The starting design is an antibody Fv that sits against strands and loops of ferrous iron transport protein A from an Acidobacteriota bacterium.

Target: MTGEPGVSLTELRTGDKARLVSMNPEVELRLFGFGLFPGIEIELLQRFPSYIIRCERTEVALETSVASQVRVTVVR

Starting design: VH: QVQLVESGGGVVQPGRSLRLSCAASGFTLSDYIMHWVRQAPGKGLEWVAVMNEDGDRTDYVDSVKGRFTISRDNSKNTLYLQMNRLRAEDTAVYYCARLIIKTITFDDSYVYISIDVWGQGTTVTVSS VL: DIQMTQSPSSLSASVGDRVTITCRASQGIYKFLGWYQQKPGKAPKRLIYAADRLASGVPSRFSGSGSGTEFTLTISSVQPEDFVTYYCLQNLELPYTFGGGTKVEIK

Backbone model:
């Protein structure tokens, strides 16, 4: 039996690349304004003090509570 | 205007305890991530400990884990470092330092992280 | 842990010289590098953040460059007050780690 698709963003290690799968509607609306939506590939730059993700020339810092609501699949 | 002032250093014997204080002025301490950094005599800088804004995430350099505790009193706008079971190798000047995180949006979005403010330091000497 | 190798450990220069100090990280740290100046008996002072951004109030003769694993602090024309010690700091991940320092001495 498959669980929730992907893993939480907070489970990534620094340097991991991952593809956005899903997130809560409020978080999705916020990230959509940065051009970040399901299907987009991101790189995790930093876990502390915030989760910093990057897609091309866009970097976003997410507090843990928000980052935990973002589902991703790891891309090698 | 923004200032950090450490105090509580001194000369103590090995195995004893000290509590360092770092009084912040010109800003609210609990709005920032705070660090302790030390410098042994004639040596370079070594990161010691961190506490996040909420106070629920802390971390320490391995050599002090289990002996040192970072804490904060928001009503006094003061950060602390409780140092137990002190060793000769803990002898250093101890600085508190403030970390900032800024997001700058111009055309693209970039996140910047930096230690921007240091206190003057307080000296701890652990000697028989 | 990320090791920062700073070179040279010391150098001699005359006022007006161009001075270059290098830090190398044991793994990629993107842009998460700062440069700090420390006068004897004083706390460090921020010069550069995010590898290449000049801190407020720092003279424009200071500049930073690099990304990934190799980073450089340049003083385009060293002044009498610049004959002090410099450190790099990686702040990608804990424990934060400093380079060993570079003492800039008057020739």

Numbering runs sequentially along each chain. Heavy-chain CDR-H3 follows target residues R57 to A61, making backbone hydrogen bonds, while several binder loops surround target F48 and P49. The light chain covers target E43, L45 and Q46. Every structure and outcome here is a computed prediction, not a laboratory measurement.

## Trial 1

Q: Heavy-chain D108 rests against target R57, light-chain K31 forms a salt bridge with target E59, and light-chain L92 contacts target T14 and Q46. Would heavy-chain D108→Y with light-chain K31→H/L92→N be expected to raise or lower binding?

A: Raise it, most likely, making this the running best. Heavy-chain Y108 still meets target R57, light-chain H31 hydrogen-bonds to target E59, and light-chain N92 adds a hydrogen bond to the backbone of target L45. That bond may help, though no edit is tested alone.

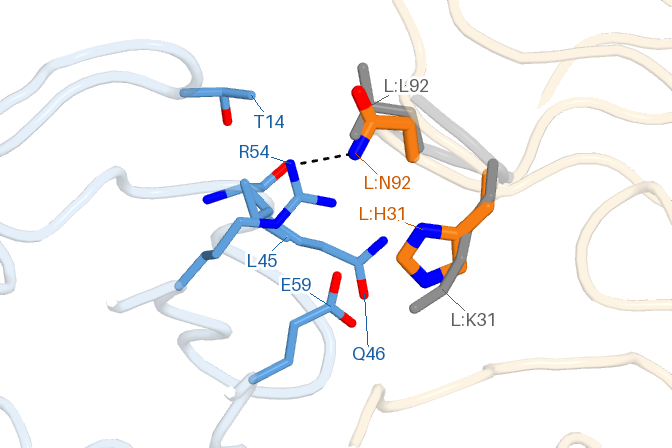
Light-chain L92→N/K31→H, with old side chains gray, new ones orange, and target T14, L45, Q46, R54 and E59 blue. Dashes in these pictures mark polar contacts in a single prediction; the discussion ignores those that don't recur across predictions.

## Trial 2

Q: Heavy-chain S109 pairs backbone to backbone with target R57 and E59. For S109→K, which way does predicted binding move?

A: Neither way, so the running best stays. Lysine keeps those bonds and adds contact with target T58, while some packing on target F48 and E59 is lost elsewhere. Backbone pairing probably depends little on this side chain.

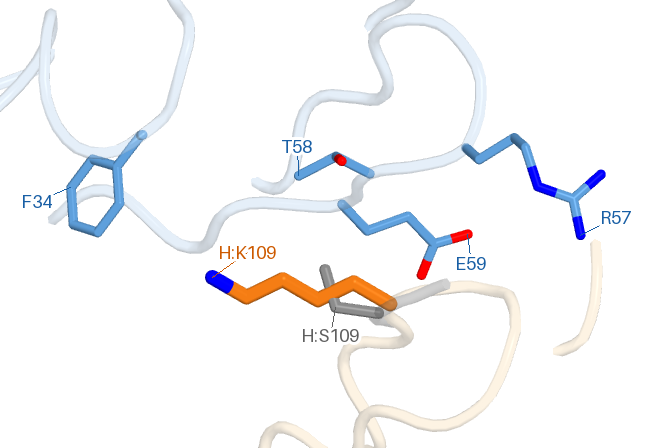
Heavy-chain S109→K beside target R57, T58 and E59.

## Trial 3

Q: Heavy-chain S109 bonds to target R57 and E59, and light-chain N91 to target Q46, all through backbone. Is my colleague right that heavy-chain S109→A with light-chain N91→Y binds more poorly than the running best?

A: No, predicted binding is comparable, and neither edit is kept. The bonds to target E59 and Q46 survive, which may explain the tolerance.

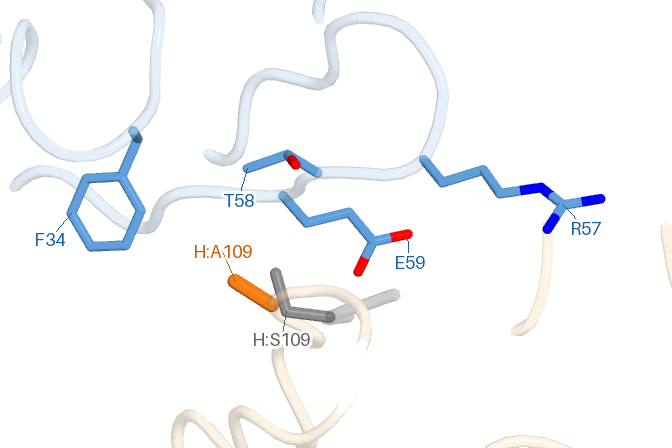
Heavy-chain S109→A near target R57, T58 and E59.

## Trial 4

Q: Light-chain Y30 lies against target E43 and L45, hydrogen-bonding to E43. Light-chain H31 and heavy-chain S109 both bond to target E59. Would heavy-chain S109→T with light-chain Y30→V/H31→N raise or lower binding?

A: Lower it sharply, by prediction, and the edits are dropped. The variant cannot be placed reliably on the target. Losing the tyrosine's ring and hydroxyl may contribute, but the effects are entangled.

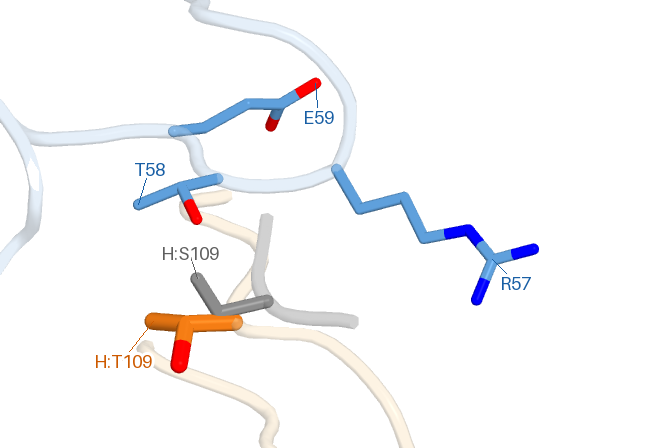
Heavy-chain S109→T with target R57, T58 and E59.

## Trial 5

Q: Heavy-chain R57 leans on target F48 and hydrogen-bonds to target T64, and light-chain E93 touches target T14. In which direction does binding change for heavy-chain R57→K with light-chain E93→R?

A: No change is predicted, and the running best stands. Lysine keeps the bond to target T64 but leaves F48, while arginine still touches target T14. That neutral neighbor seems indifferent to the charge reversal.

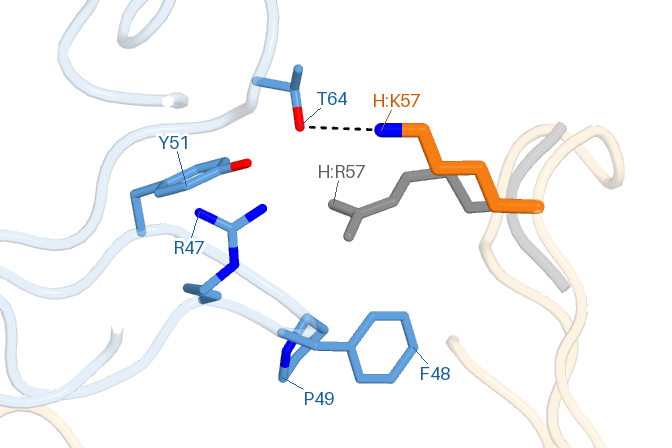
Heavy-chain R57→K near target R47, F48 and T64.

## Trial 6

Q: Light-chain Y30 covers target E43 and L45. Is it true, as my colleague thinks, that Y30→N weakens binding?

A: Yes, predicted binding falls steeply, so tyrosine stays. Asparagine only grazes target L45 and R54, and is probably too short to replace either the ring's packing or the bond to target E43.

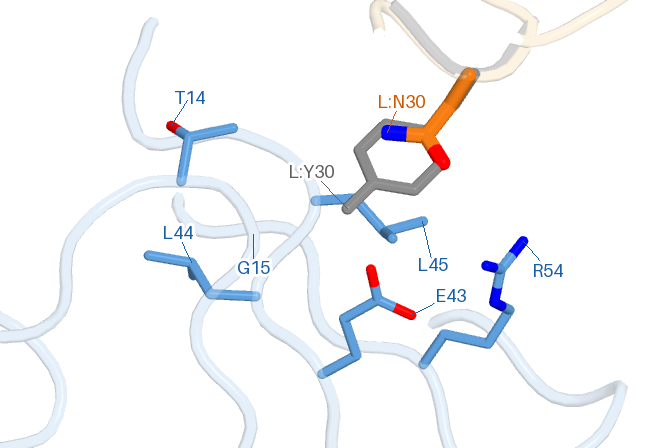
Light-chain Y30→N beside target E43, L45 and R54.

## Trial 7

Q: Heavy-chain Y108 rests on target R57. Relative to the running best, would Y108→E be expected to raise or lower binding?

A: Neither; binding is likely unchanged, and the edit is not kept. Glutamate retains the contact and adds a salt bridge, whose benefit may be offset by the cost of stripping water from the charges.

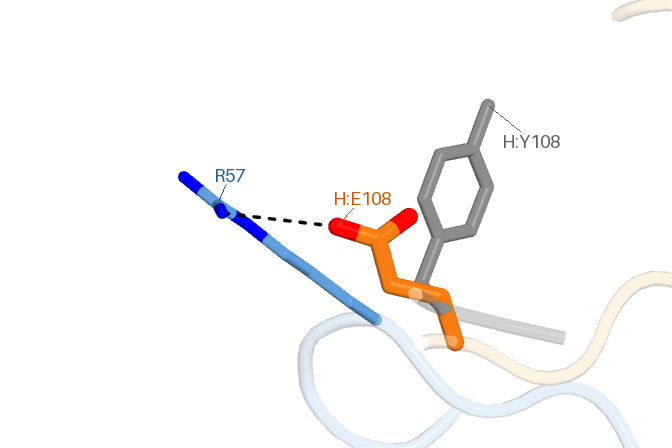
Heavy-chain Y108→E with target R57.

## Trial 8

Q: Light-chain Y30 contacts target E43 and L45, light-chain L94 meets target F48, and light-chain Y96 brushes target F48 and P49. Which way does Y30→N/L94→Y/Y96→S move predicted binding?

A: Downward, so the running best holds. The asparagine bonds to target R54, the new tyrosine covers target F48 and P49, and the serine makes no lasting contact. Heavy-chain contacts also shift, with T103 reaching target F34 and A61. The drop is milder than for light-chain Y30→N alone, suggesting partial compensation by the other edits.

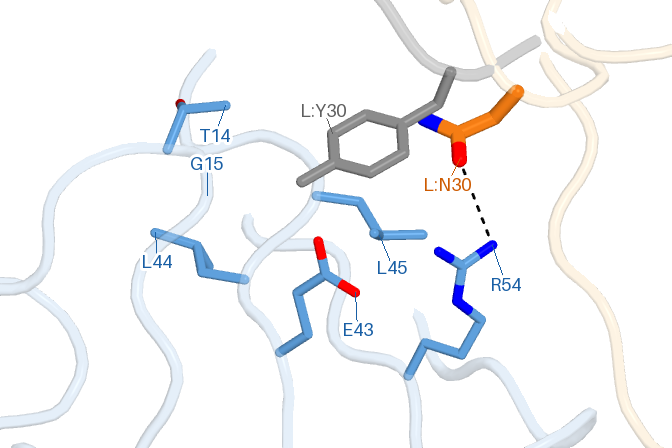
Light-chain Y30→N among target E43, L45 and R54.

## Trial 9

Q: Light-chain H31 hydrogen-bonds to target E59, and light-chain N92 to target L45 and Q46. My colleague expects H31→D/N92→W to bind more poorly. Do you agree?

A: Yes, predicted binding is far weaker, and the pair is discarded. No dependable pose emerges. Aspartate could repel target E59, and tryptophan could crowd the site that asparagine fits.

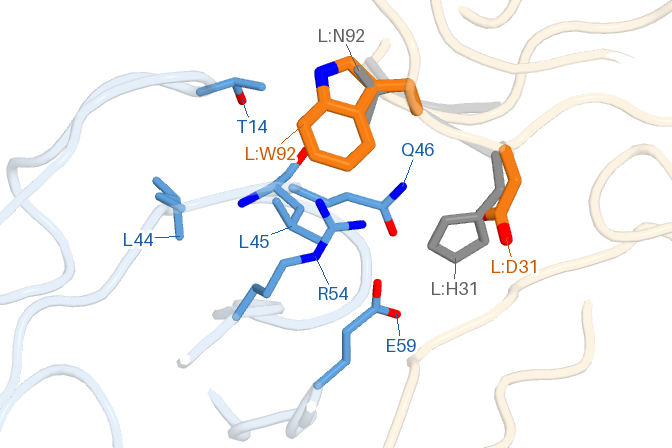
Light-chain H31→D/N92→W laid onto the earlier design's pose, near target L45, Q46 and E59.

## Trial 10

Q: Light-chain Y30 offers target L45 a ring and target E43 a hydrogen bond. Would Y30→L raise or lower binding?

A: Lower it greatly, the prediction says, so the edit is dropped. With no trustworthy pose to inspect, the inference is that hydrophobicity alone cannot replace tyrosine.

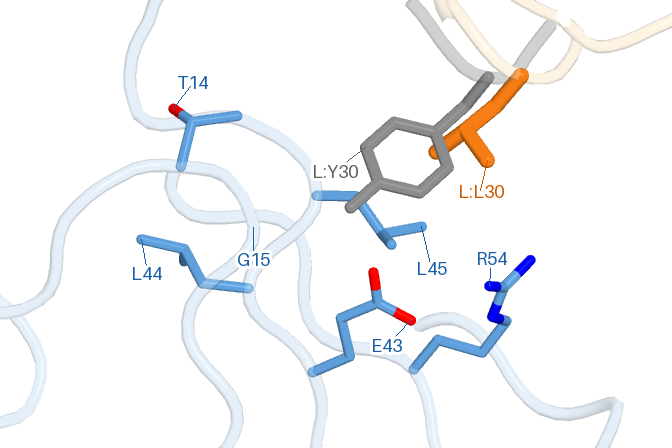
Light-chain Y30→L near target E43, L45 and R54.

## Trial 11

Q: Light-chain F32 nestles against target L45, Q46 and I52, light-chain N92 bonds to target L45 and Q46, and light-chain E93 touches target T14. Where does F32→H/N92→Y/E93→T take predicted binding?

A: Far downward, and the running best is unchanged. The binder finds no convincing placement. A more polar ring on the hydrophobic patch, or bulk in place of asparagine, could be responsible.

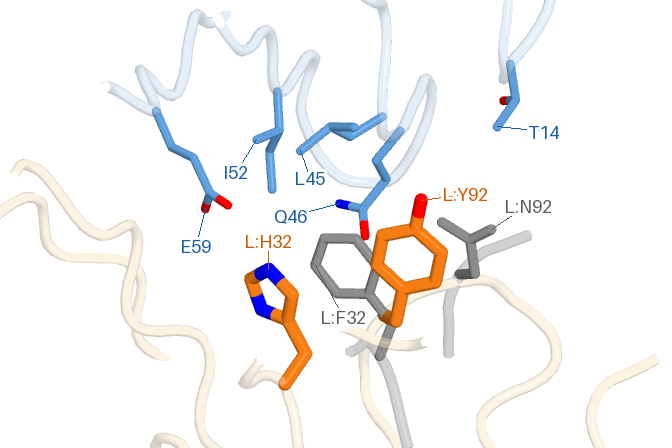
Light-chain F32→H/N92→Y with target L45, Q46 and I52.

## Trial 12

Q: Heavy-chain I101 presses on target P49, and light-chain N92 bonds to target L45 and Q46. Does heavy-chain I101→V with light-chain N92→Y bind more poorly, as my colleague suspects?

A: Yes, by a wide predicted margin, and neither edit is retained. The pose is again uncertain. An aromatic at light-chain 92 is shared with trials 9 and 11, which suggests crowding without isolating it.

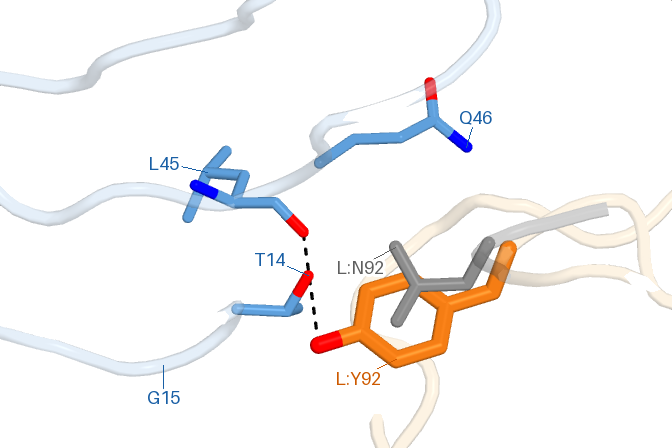
Light-chain N92→Y beside target T14, G15, L45 and Q46.

## Trial 13

Q: Light-chain Y30 spans target E43 and L45. Would Y30→V alone be expected to raise or lower binding?

A: Lower it, most likely, so tyrosine remains. Valine still touches target L45 but loses E43, probably for lack of reach and a hydroxyl. The larger drop in trial 4 suggests that its other edits also cost something.

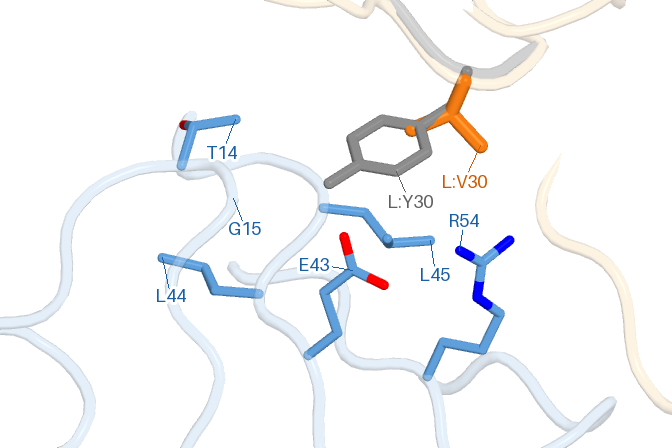
Light-chain Y30→V with target E43, L45 and R54.

## Trial 14

Q: Heavy-chain D107 has no persistent target contact, and light-chain N91 makes a backbone bond to target Q46. Which way does predicted binding go for heavy-chain D107→E with light-chain N91→D?

A: Upward, and both edits join the running best. The glutamate remains free, the aspartate keeps the backbone bond, and heavy-chain I113 loses contact with target I52. These contacts do not explain the gain.

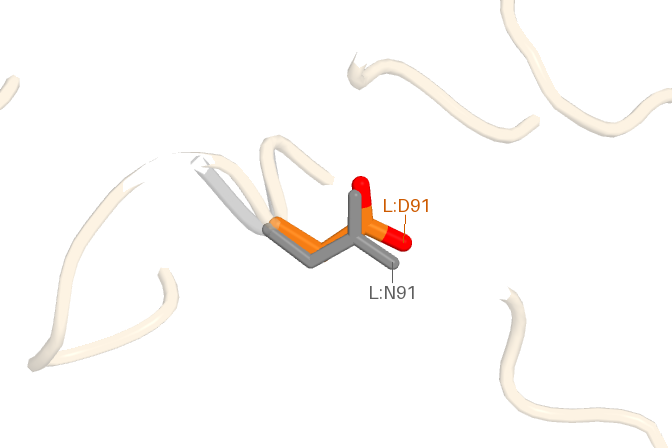
Light-chain N91→D, with no target residue near enough to draw.

## Trial 15

Q: Heavy-chain Y110 only skims target R57 and E59. My colleague thinks Y110→K binds more poorly than the running best. Is that so?

A: No, it is predicted to bind more strongly and is carried forward. Lysine lies against target E59 and forms a salt bridge with it, so complementary charge is the likely reason.

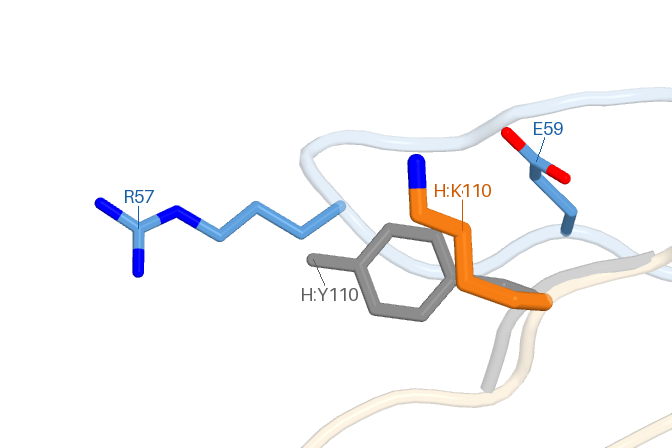
Heavy-chain Y110→K beside target R57 and E59.

## Trial 16

Q: Light-chain D91 and N92 bond to target Q46, the latter also to target L45, and light-chain L94 touches target F48. Would D91→T/N92→S/L94→M raise or lower predicted binding?

A: Lower it substantially, so the running best stays. The bonds to target Q46 persist and methionine meets target F48, but serine misses the backbone of target L45. That loss may matter, along with reduced packing elsewhere on target Q46, F48 and P49.

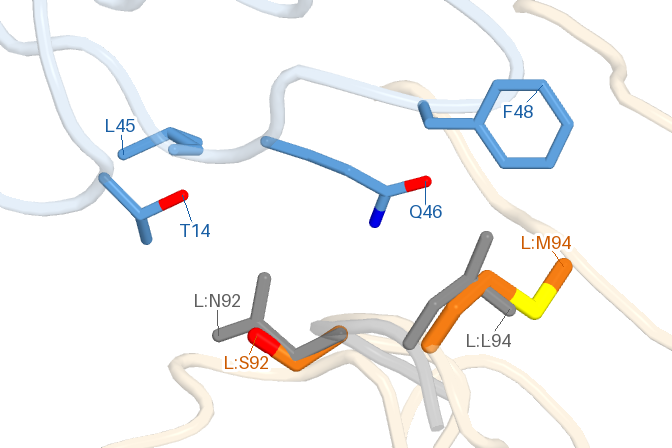
Light-chain N92→S/L94→M near target L45, Q46 and F48.

## Trial 17

Q: Heavy-chain I33 rests on target F48 and P49, and heavy-chain S109 bonds to the backbone of target E59. For I33→T/S109→K, what is the direction of any predicted change?

A: Upward, and this becomes the running best. Threonine keeps both contacts, while lysine preserves the backbone pairing and adds packing on target T58. Since the lysine alone was neutral in trial 2, the gain may reflect the threonine, the combination or the changed background.

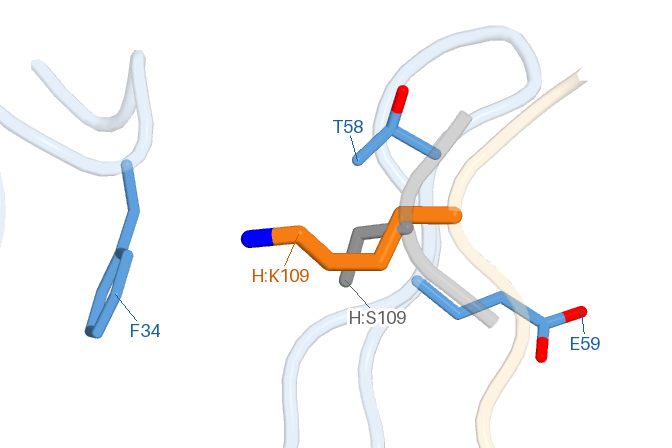
Heavy-chain S109→K with target F34, T58 and E59.

## The resulting design

The overall best is the trial 17 design, predicted to bind far better than the start and with a confidently modelled interface. It carries heavy-chain I33→T/D107→E/D108→Y/S109→K/Y110→K and light-chain K31→H/N91→D/L92→N.

Final design: VH: QVQLVESGGGVVQPGRSLRLSCAASGFTLSDYTMHWVRQAPGKGLEWVAVMNEDGDRTDYVDSVKGRFTISRDNSKNTLYLQMNRLRAEDTAVYYCARLIIKTITFEYKKVYISIDVWGQGTTVTVSS VL: DIQMTQSPSSLSASVGDRVTITCRASQGIYHFLGWYQQKPGKAPKRLIYAADRLASGVPSRFSGSGSGTEFTLTISSVQPEDFVTYYCLQDNELPYTFGGGTKVEIK

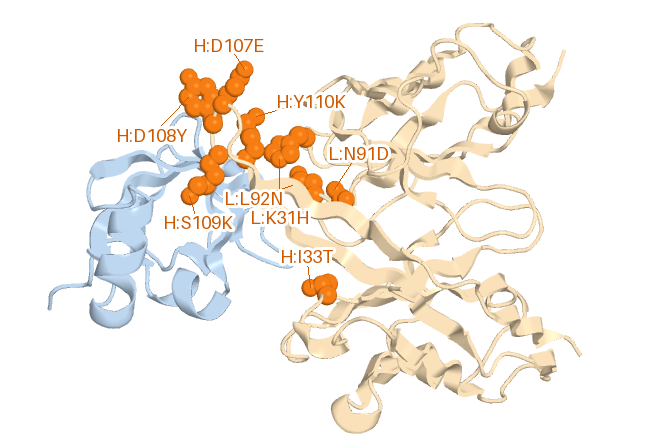
The whole final complex, with the target pale blue, the binder pale orange and side chains that differ from the start as orange spheres.

## What this target wants

The predictions most clearly favor tyrosine at light-chain 30, covering target L45 and hydrogen-bonding to target E43. They also favor asparagine at light-chain 92 to reach the target backbone, with light-chain F32 on the neighboring hydrophobic patch, although this evidence comes from combined edits.

Along the target strand from T58 to A61, the favored design pairs its backbone through heavy-chain 109, packs with heavy-chain V111 (never varied), and sets a positive side chain at heavy-chain 110 near target E59. The final model keeps that lysine's packing, though not its salt bridge. Target F48 and P49 sit among mostly nonpolar side chains, including heavy-chain T33, V50, L99 and I101 and light-chain L94.

Heavy-chain 57, 108 and 109 and light-chain 91 and 93 appear to tolerate some variety. The predictions argue against asparagine, valine or leucine at light-chain 30 and, less certainly, against aromatics or serine at light-chain 92 and an acid at light-chain 31 facing target E59.